Fitting a minibinder to a MarR family regulator

How can a small protein cover exposed hydrocarbon without stranding the charged groups beside it? This site poses that problem, mixing aromatic and aliphatic side chains with arginine, lysine and aspartate. It belongs to a MarR family winged helix-turn-helix transcriptional regulator from an unclassified Micromonospora.

Target sequence: MPTPEPQRPGFVLPLLLLAGFRTLIDDLHAELARQGHAELRPLHGFVLQAVGADGTTASELGNRLGVSKQAAGKTVDRLVALGYLERADDSRDARRKLVRLTPRGLDGLRRSAVVFDELRQRWTETLGADRVASIEDDLRAVTPANWFRLDIPGWFSG

Starting 94-residue binder: SALREFADDLIEIVDEAIENDEEPDDTWSEILDAFEEYLEENPGESEQAGVIVTFVLMYVFSVMYFIDDDDEELIQKIREKAMSKVEKILEENE

Predicted complex (target, then binder):
């Protein structure tokens, strides 16, 4: 650094991370809306991803996301009503109720992946590919191995 | 204190935004406008106010982006955790 830098307060880092995250998520959902997925909210993308190709129960979904079974169940009900999820019996255990992706749910996930690739490419055009890769590597180096878990109460752990 | 009044104002902004299903962009702008006003009135006090803003923004994004509207129990749990962080900052300032 060309001079000592006393003026970048520590709070700027998490604020910039929130702003960067918000920019990507808002841009994703603006584009998904144009592609016929206007009713998807940011939470819904995480839920659809966590349900996965094999499906899951509401209890397992809640555990994966770090929310209660009741909260997971409410979100599942919303996504069933919107046509993104369906409830079904587990073919391996008829007493087990599964939540599975519908064709609309799979379409939403596939489109999301493409749009994220496009948003990353736009950051690459602005910042340079090496710089974007460095951001990703540095964030992985300072975050826990389970950083994919959507554990909102844990965001405030101290 | 001026910092405590600022924190109380931010919490009120977020509580009303959540209650009224306000658009996230509007809530974000209200919080940042309050922060800019605080900095103009209290030059040299940006560090603790900025940390408070960060926790308040984490709270609003958690609720507006990642929690369904009708999970009042989870919303309250997140609010309590955020308020605990804000209160710790206020106590260290006082």
């Amino acid at each position: 650094m060309p001079t000592p830098e006393p003026q970048r307060p520590g709070f700027v880092l998490p604020l910039l991370l929130l702003a960067g995250f918000r920019t990507l998520i808002d841009d994703l959902h603006a584009e998904l809306a144009r592609q016929g997925h206007a009713e998807l909210r940011p939470l819904h993308g995480f839920v659809l991803q966590a349900v996965g190709a094999d499906g899951t129960t509401a209890s397992e979904l809640g555990n994966r996301l770090g929310v209660s079974k009741q909260a997971a169940g409410k979100t599942v009900d919303r996504l069933v009503a919107l046509g993104y999820l369906e409830r079904a019996d587990d073919s391996r255990d008829a007493r087990r109720k599964l939540v599975r992706l519908t064709p609309r749910g799979l379409d939403g996930l596939r489109r999301s992946a493409v749009v994220f690739d496009e948003l990353r490419q736009r950051w690459t055009e602005t910042l340079g590919a090496d710089r974007v890769a460095s951001i990703e590597d540095d964030l992985r180096a300072v975050t826990p191995a389970n950083w994919f878990r959507l554990d909102i109460p844990g965001w405030f752990s101290g | 204190s001026a910092l405590r009044e600022f924190a109380d104002d931010l919490i009120e902004i977020v509580d009303e935004a959540i209650e009224n299903d306000e658009e996230p962009d509007d809530t974000w702008s209200e919080i940042l406008d309050a922060f800019e006003e605080y900095l103009e009135e209290n030059p040299g006090e940006s560090e603790q106010a900025g940390v408070i803003v960060t926790f308040v923004l984490m709270y609003v994004f958690s609720v507006m982006y990642f929690i369904d509207d009708d999970d009042e129990e989870l919303i309250q749990k997140i609010r309590e955790k955020a308020m605990s962080k804000v209160e710790k900052i206020l106590e260290e300032n006082e």

All structures and outcomes here express a prediction model's view, and none is a laboratory measurement. Each design is made from, and compared with, the best design so far. Mutated residues belong to the binder, and the residues they contact belong to the target.

Phe66, in helix 3, sits among the target's Phe21, Pro42, Phe46, Leu150, Ile152 and Trp155. Asp68, in the following loop, pairs with Arg41 and hydrogen-bonds to Thr75. Does F66Y/D68N favour or disfavour binding?

Prediction: It disfavours binding. Tyr66 gains Leu43 but loses Phe21 and Leu150, and Asn68 merely rests against Arg41. A hydroxyl may suit this oily pocket poorly, though the mutations are not tested separately.

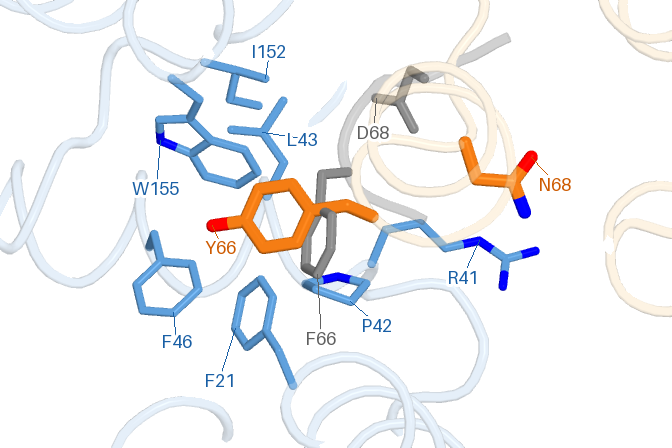
F66Y/D68N near target Phe21, Arg41 and Trp155, with old side chains grey, new ones orange and target residues blue. In every panel, a dashed line is a polar contact in that particular model; some don't hold up in repeat predictions, and the text doesn't count them.

Asp25, in helix 2, pairs with Arg22 but lies near the like-charged Asp26, while Asp68 holds Arg41 and Thr75. Does D25E/D68L weaken or strengthen the grip?

Prediction: Neither, the grip is essentially unchanged. Both salt bridges disappear, but Leu68 lies against Leu43 and Thr75, so nonpolar contact may compensate.

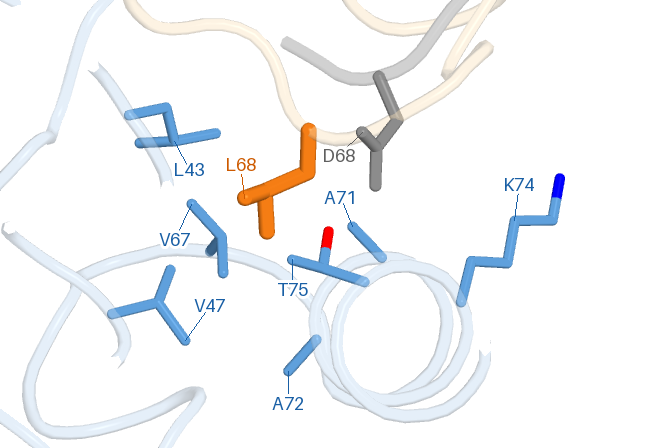
D68L beside target Leu43, Lys74 and Thr75.

In helix 3, Gly50 grazes Phe11, while Tyr65 contacts Ile25 and Pro42 and hydrogen-bonds to Asp26 and the Leu43 backbone. Ile78, in helix 4, meets Ile152, Pro153 and Phe156. Weaker or stronger: the binder with G50I/Y65M/I78M?

Prediction: Weaker. Ile50 reaches Phe11 as the binder's Phe35 loses it, and Met78 keeps the same partners. Met65 trades all of tyrosine's listed contacts for Arg22, a plausible cost.

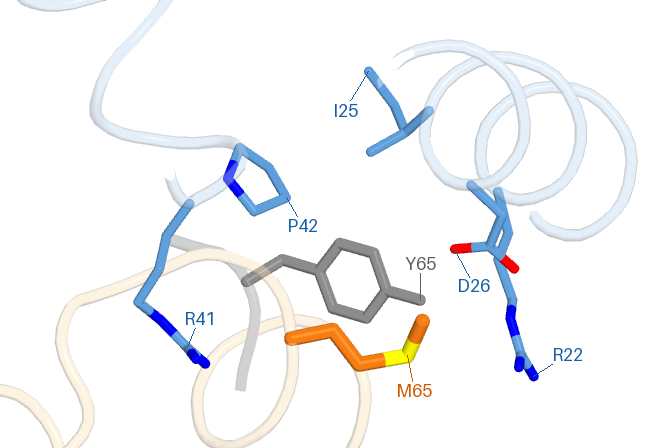
Y65M near target Arg22, Asp26 and Pro42.

Trp28, in helix 2, lies against Arg22. Is W28Y a gain or a loss for binding?

Prediction: Seemingly a wash. Tyr28 keeps that contact, suggesting that either aromatic face can support the arginine.

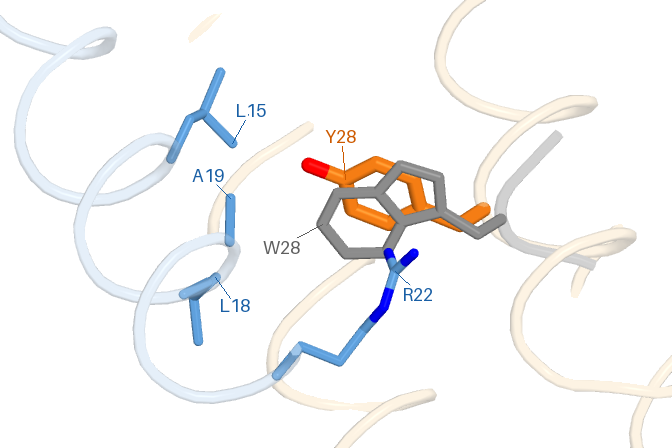
W28Y with target Leu18, Ala19 and Arg22.

Ala82, in helix 4, touches Phe156. Does A82V favour or disfavour binding?

Prediction: It does neither. Valine meets the same ring and finds no further partner for its extra bulk.

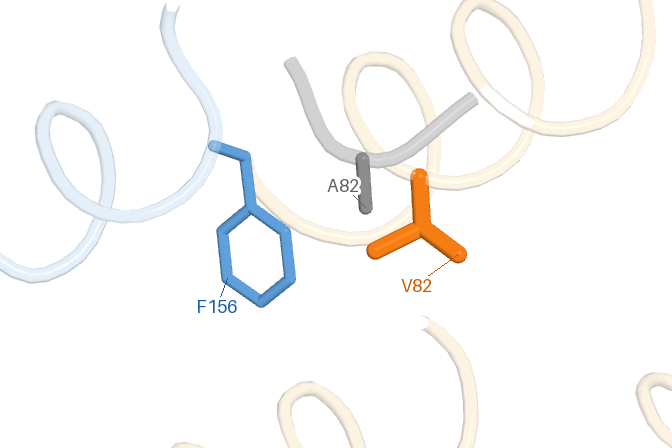
A82V beside target Phe156.

Phe35, in helix 2, rests on Phe11. In the loop, Ile67 brushes Arg41, Leu43 and Ile152, and Asp71 skims Ala71 and Lys74. Does F35V/I67A/D71F weaken or strengthen the grip?

Prediction: Weakens it greatly. No reliable bound arrangement emerges, so there are no new contacts to interpret and no single mutation can be blamed.

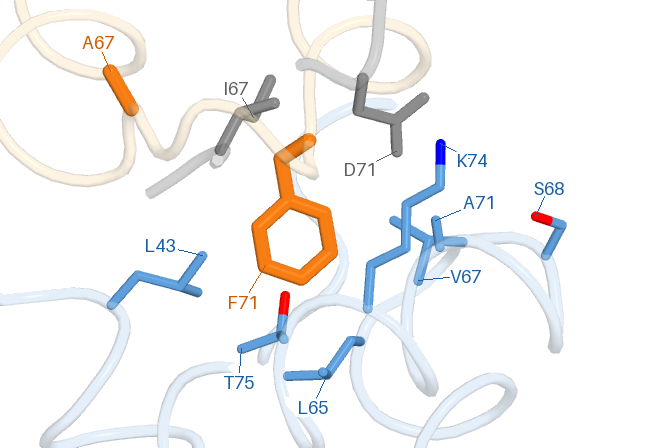
I67A/D71F near target Leu43, Ala71 and Lys74.

Gly50 and Ile67 make only glancing contacts, with Phe11 and with Arg41, Leu43 and Ile152 respectively. The loop's Asp70 has a backbone hydrogen bond to Lys74. Weaker or stronger: the binder with G50K/I67V/D70K?

Prediction: Weaker. Val67 changes little, while Lys70 loses the hydrogen bond and puts positive charge near Lys74. Lys50 reaches Phe11 and the binder's Phe35 again loses it, hinting that larger residues at 50 compete for that ring.

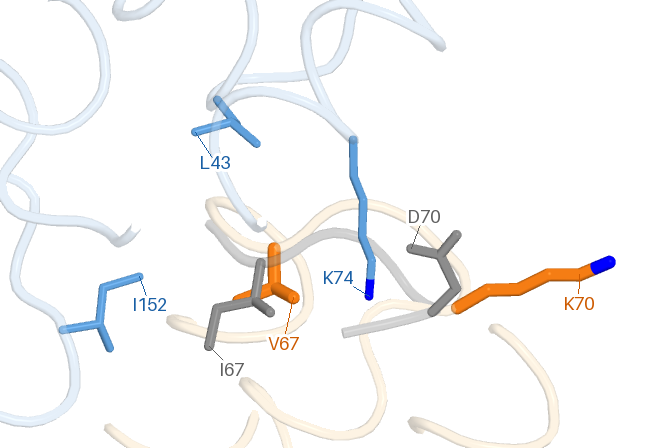
I67V/D70K with target Leu43, Lys74 and Ile152.

In helix 3, Glu47 skims Pro9 and Phe11, and Met64 has a backbone hydrogen bond to Arg41. Ala82 touches Phe156. Is E47P/M64E/A82G a gain or a loss?

Prediction: Seemingly neither. Pro47 stays peripheral and Gly82 hardly reaches Phe156. Glu64 keeps the hydrogen bond, which needs no particular side chain.

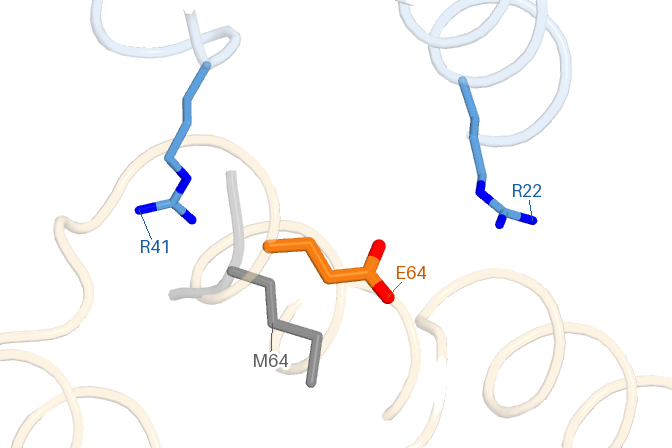
M64E near target Arg22 and Arg41.

Glu47 lies at the fringe near Pro9 and Phe11, and Leu74, in helix 4, lightly touches the target's Val67 and Pro153. Does E47F/L74V favour or disfavour binding?

Prediction: It strongly disfavours binding. The binder can no longer be placed with confidence, and the faint original contacts do not explain why.

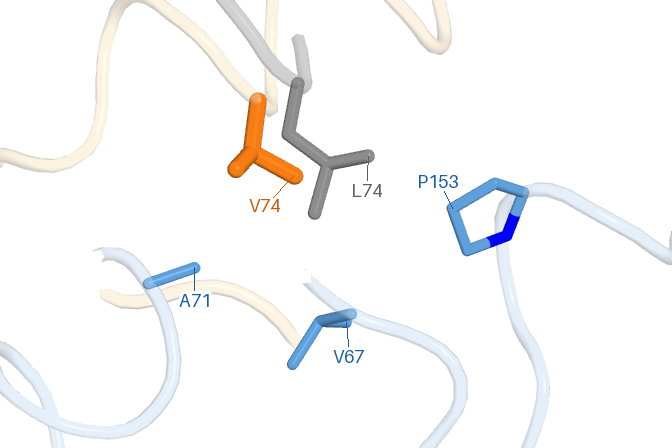
L74V near target Val67, Ala71 and Pro153.

Met64 holds Arg41 through a backbone hydrogen bond, and Ile67 brushes Arg41, Leu43 and Ile152. Does M64L/I67V weaken or strengthen the grip?

Prediction: Strengthens it, and both mutations are carried forward. Leu64 keeps the hydrogen bond, Val67 only grazes Ile152, and the binder's Tyr65 gains Phe21 while its Met58 loses Trp155. The segment may settle better, but these small shifts offer no clear explanation.

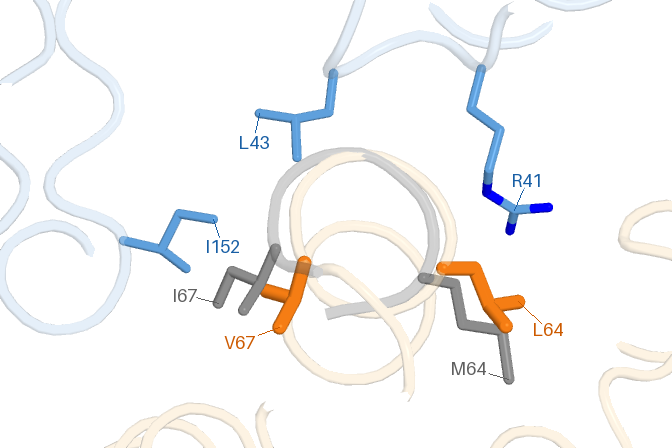
M64L/I67V with target Arg41, Leu43 and Ile152.

In this new background, Asp68 hydrogen-bonds to Thr75 but no longer pairs with Arg41. Weaker or stronger: the binder with D68E?

Prediction: Stronger, and Glu68 is kept. It forms a salt bridge with Arg41, hydrogen-bonds to His44 and Thr75, and lies against Leu43, Lys74 and Arg78. The extra methylene probably lets the carboxylate reach these polar partners while supplying some of the nonpolar contact that leucine made.

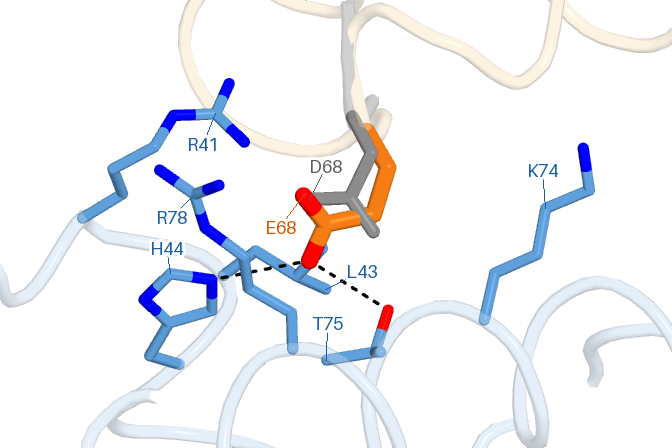
D68E among target Arg41, His44, Thr75 and Arg78.

Phe66 now contacts Phe21, Pro42, Leu43, Phe46, Leu150, Ile152 and Trp155, while Asp71 rests against Lys74. Is F66I/D71Y a gain or a loss?

Prediction: Seemingly a large loss. Ile66 retains only Pro42, Leu43 and Trp155, and Tyr71 moves to Leu43 and Thr75. Isoleucine probably underfills the pocket, although this is also the second sharp decline involving an aromatic residue at 71.

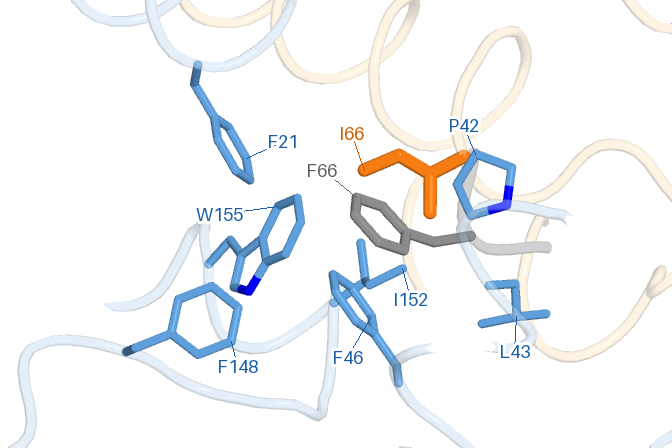
F66I among target Phe21, Phe46, Ile152 and Trp155.

Along helix 3, Ser46 grazes Phe11, Thr54 sits on Pro14, and Phe55 meets Phe156. Does S46E/T54V/F55Y favour or disfavour binding?

Prediction: It favours binding, and all three are carried forward. Glu46 lies against Phe11, Val54 spans Phe11, Pro14 and Leu15, and Tyr55 keeps Phe156. The binder's Met58 regains Trp155, and its Lys85 hydrogen-bonds to the Phe156 backbone. Exchanging threonine's hydroxyl for a methyl plausibly suits this nonpolar patch, but its share is not isolated.

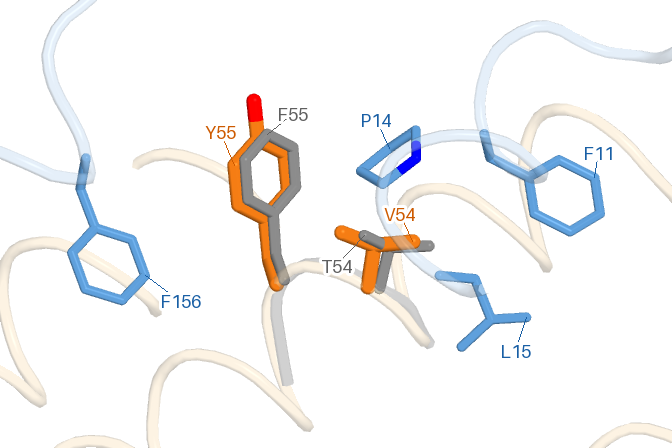
T54V/F55Y with target Phe11, Pro14, Leu15 and Phe156.

Asp25 pairs with Arg22, and Leu32, also in helix 2, has no lasting partner. Tyr65 contacts Phe21 and Pro42 and hydrogen-bonds to Arg22, Asp26 and the Leu43 backbone. Does D25S/L32F/Y65D weaken or strengthen the grip?

Prediction: Weakens it. Ser25 gives up its salt bridge, and Phe32 reaches Leu15 as the binder's Trp28 loses it. Asp65 pairs with Arg22 but abandons Phe21 and Asp26. Any of these exchanges could contribute.

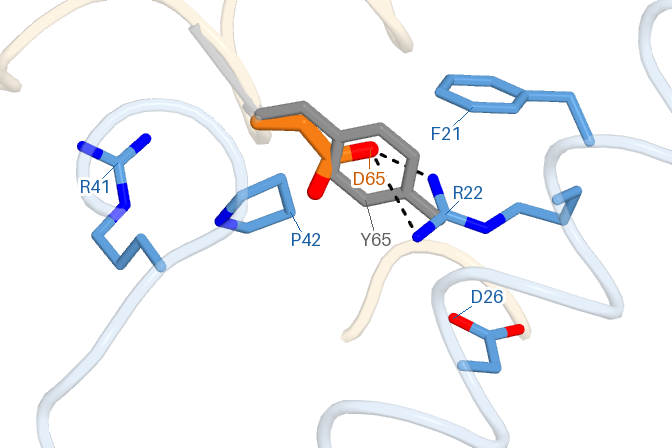
Y65D near target Phe21, Arg22 and Asp26.

Tyr65 has those same partners, and Ile78 lies against Ile152, Pro153 and Phe156. Weaker or stronger: the binder with Y65D/I78V?

Prediction: Neither. Val78 keeps its partners, and Asp65 pairs with Arg22 while the binder's Asp25 and Trp28 lose it. The new salt bridge may offset the missing ring, which suggests that the previous decline involved D25S or L32F.

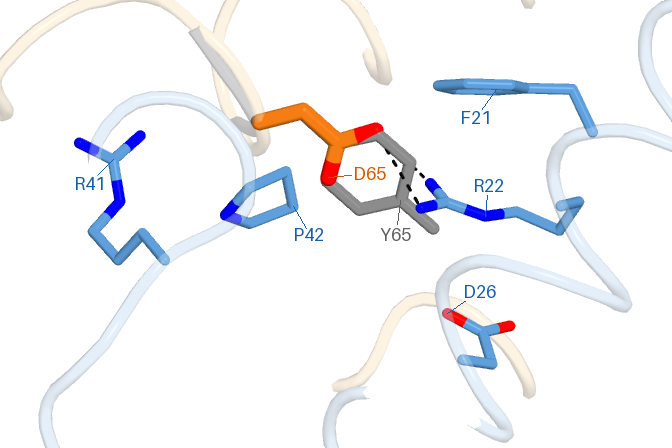
Y65D with target Arg22, Arg41 and Pro42.

Ile31 in helix 2 and Val53 in helix 3 have no consistent target contact, whereas Ile78 meets Ile152, Pro153 and Phe156. Is I31L/V53L/I78V a gain or a loss?

Prediction: Seemingly a wash. Leu31 stays out of contact, Leu53 just brushes Leu15, and Val78 again keeps its partners. These conservative swaps appear to preserve the packing.

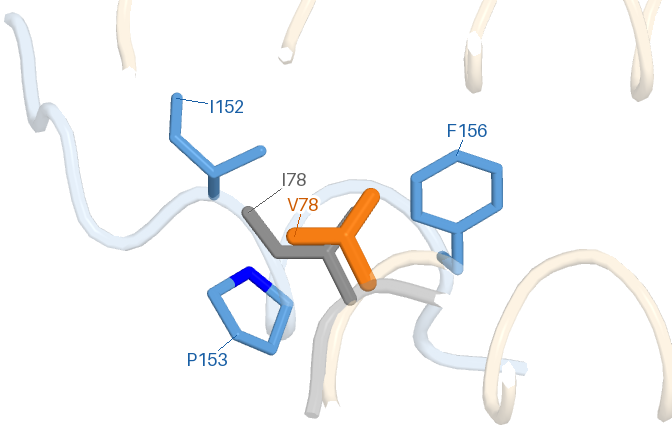
I78V against target Ile152, Pro153 and Phe156.

Tyr65 spans Phe21, Arg22, Asp26 and Pro42, and Leu74 now rests on Pro153. Does Y65R/L74F favour or disfavour binding?

Prediction: It disfavours binding. Arg65 pairs with Asp26 but loses Phe21 and Arg22. Phe74 adds the target's Val67, while the binder's Ile78 loses Pro153. Repulsion from Arg22 or crowding near Pro153 could be responsible.

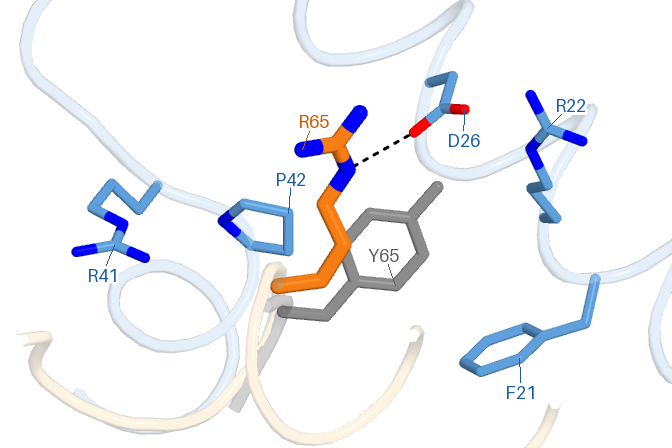
Y65R near target Phe21, Arg22 and Asp26.

The best design overall carries S46E/T54V/F55Y/M64L/I67V/D68E. It is predicted to bind far better than the starting design, with a confidently modelled interface.

Final sequence: SALREFADDLIEIVDEAIENDEEPDDTWSEILDAFEEYLEENPGEEEQAGVIVVYVLMYVFSVLYFVEDDDEELIQKIREKAMSKVEKILEENE

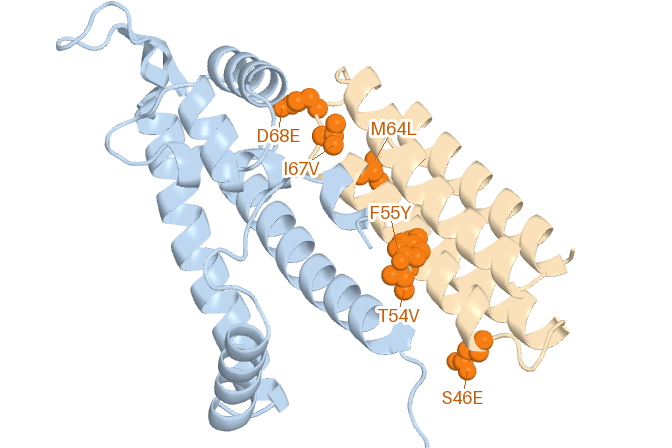
The whole final complex, with the target pale blue, the binder pale orange and side chains that differ from the start as orange spheres.

What does this target want from a binder? The predictions favour phenylalanine at binder position 66, filling the pocket lined by the target's Phe21, Phe46, Ile152 and Trp155. They favour glutamate at 68, the only improvement traced to a single mutation, in a loop whose acids face the target's Arg41 and Arg78. Tyrosine at 65 combines packing with hydrogen bonds to the target's Arg22 and Asp26, though aspartate can stand in for it in one combination.

Around this core, the favoured binder has Leu64 and Val67, an aromatic residue at 28 against the target's Arg22, and Phe35 and Val54 covering the target's Phe11. Its Tyr55, Met58 and a branched aliphatic residue at 78 cover the target's stretch from Ile152 to Phe156. Position 82 tolerates several small residues.

The predictions counsel against replacing Phe66 or Leu74, enlarging Gly50, or putting methionine or arginine at 65, lysine at 70 or an aromatic ring at 71. Each of these warnings comes from designs with several mutations, so the individual costs remain uncertain.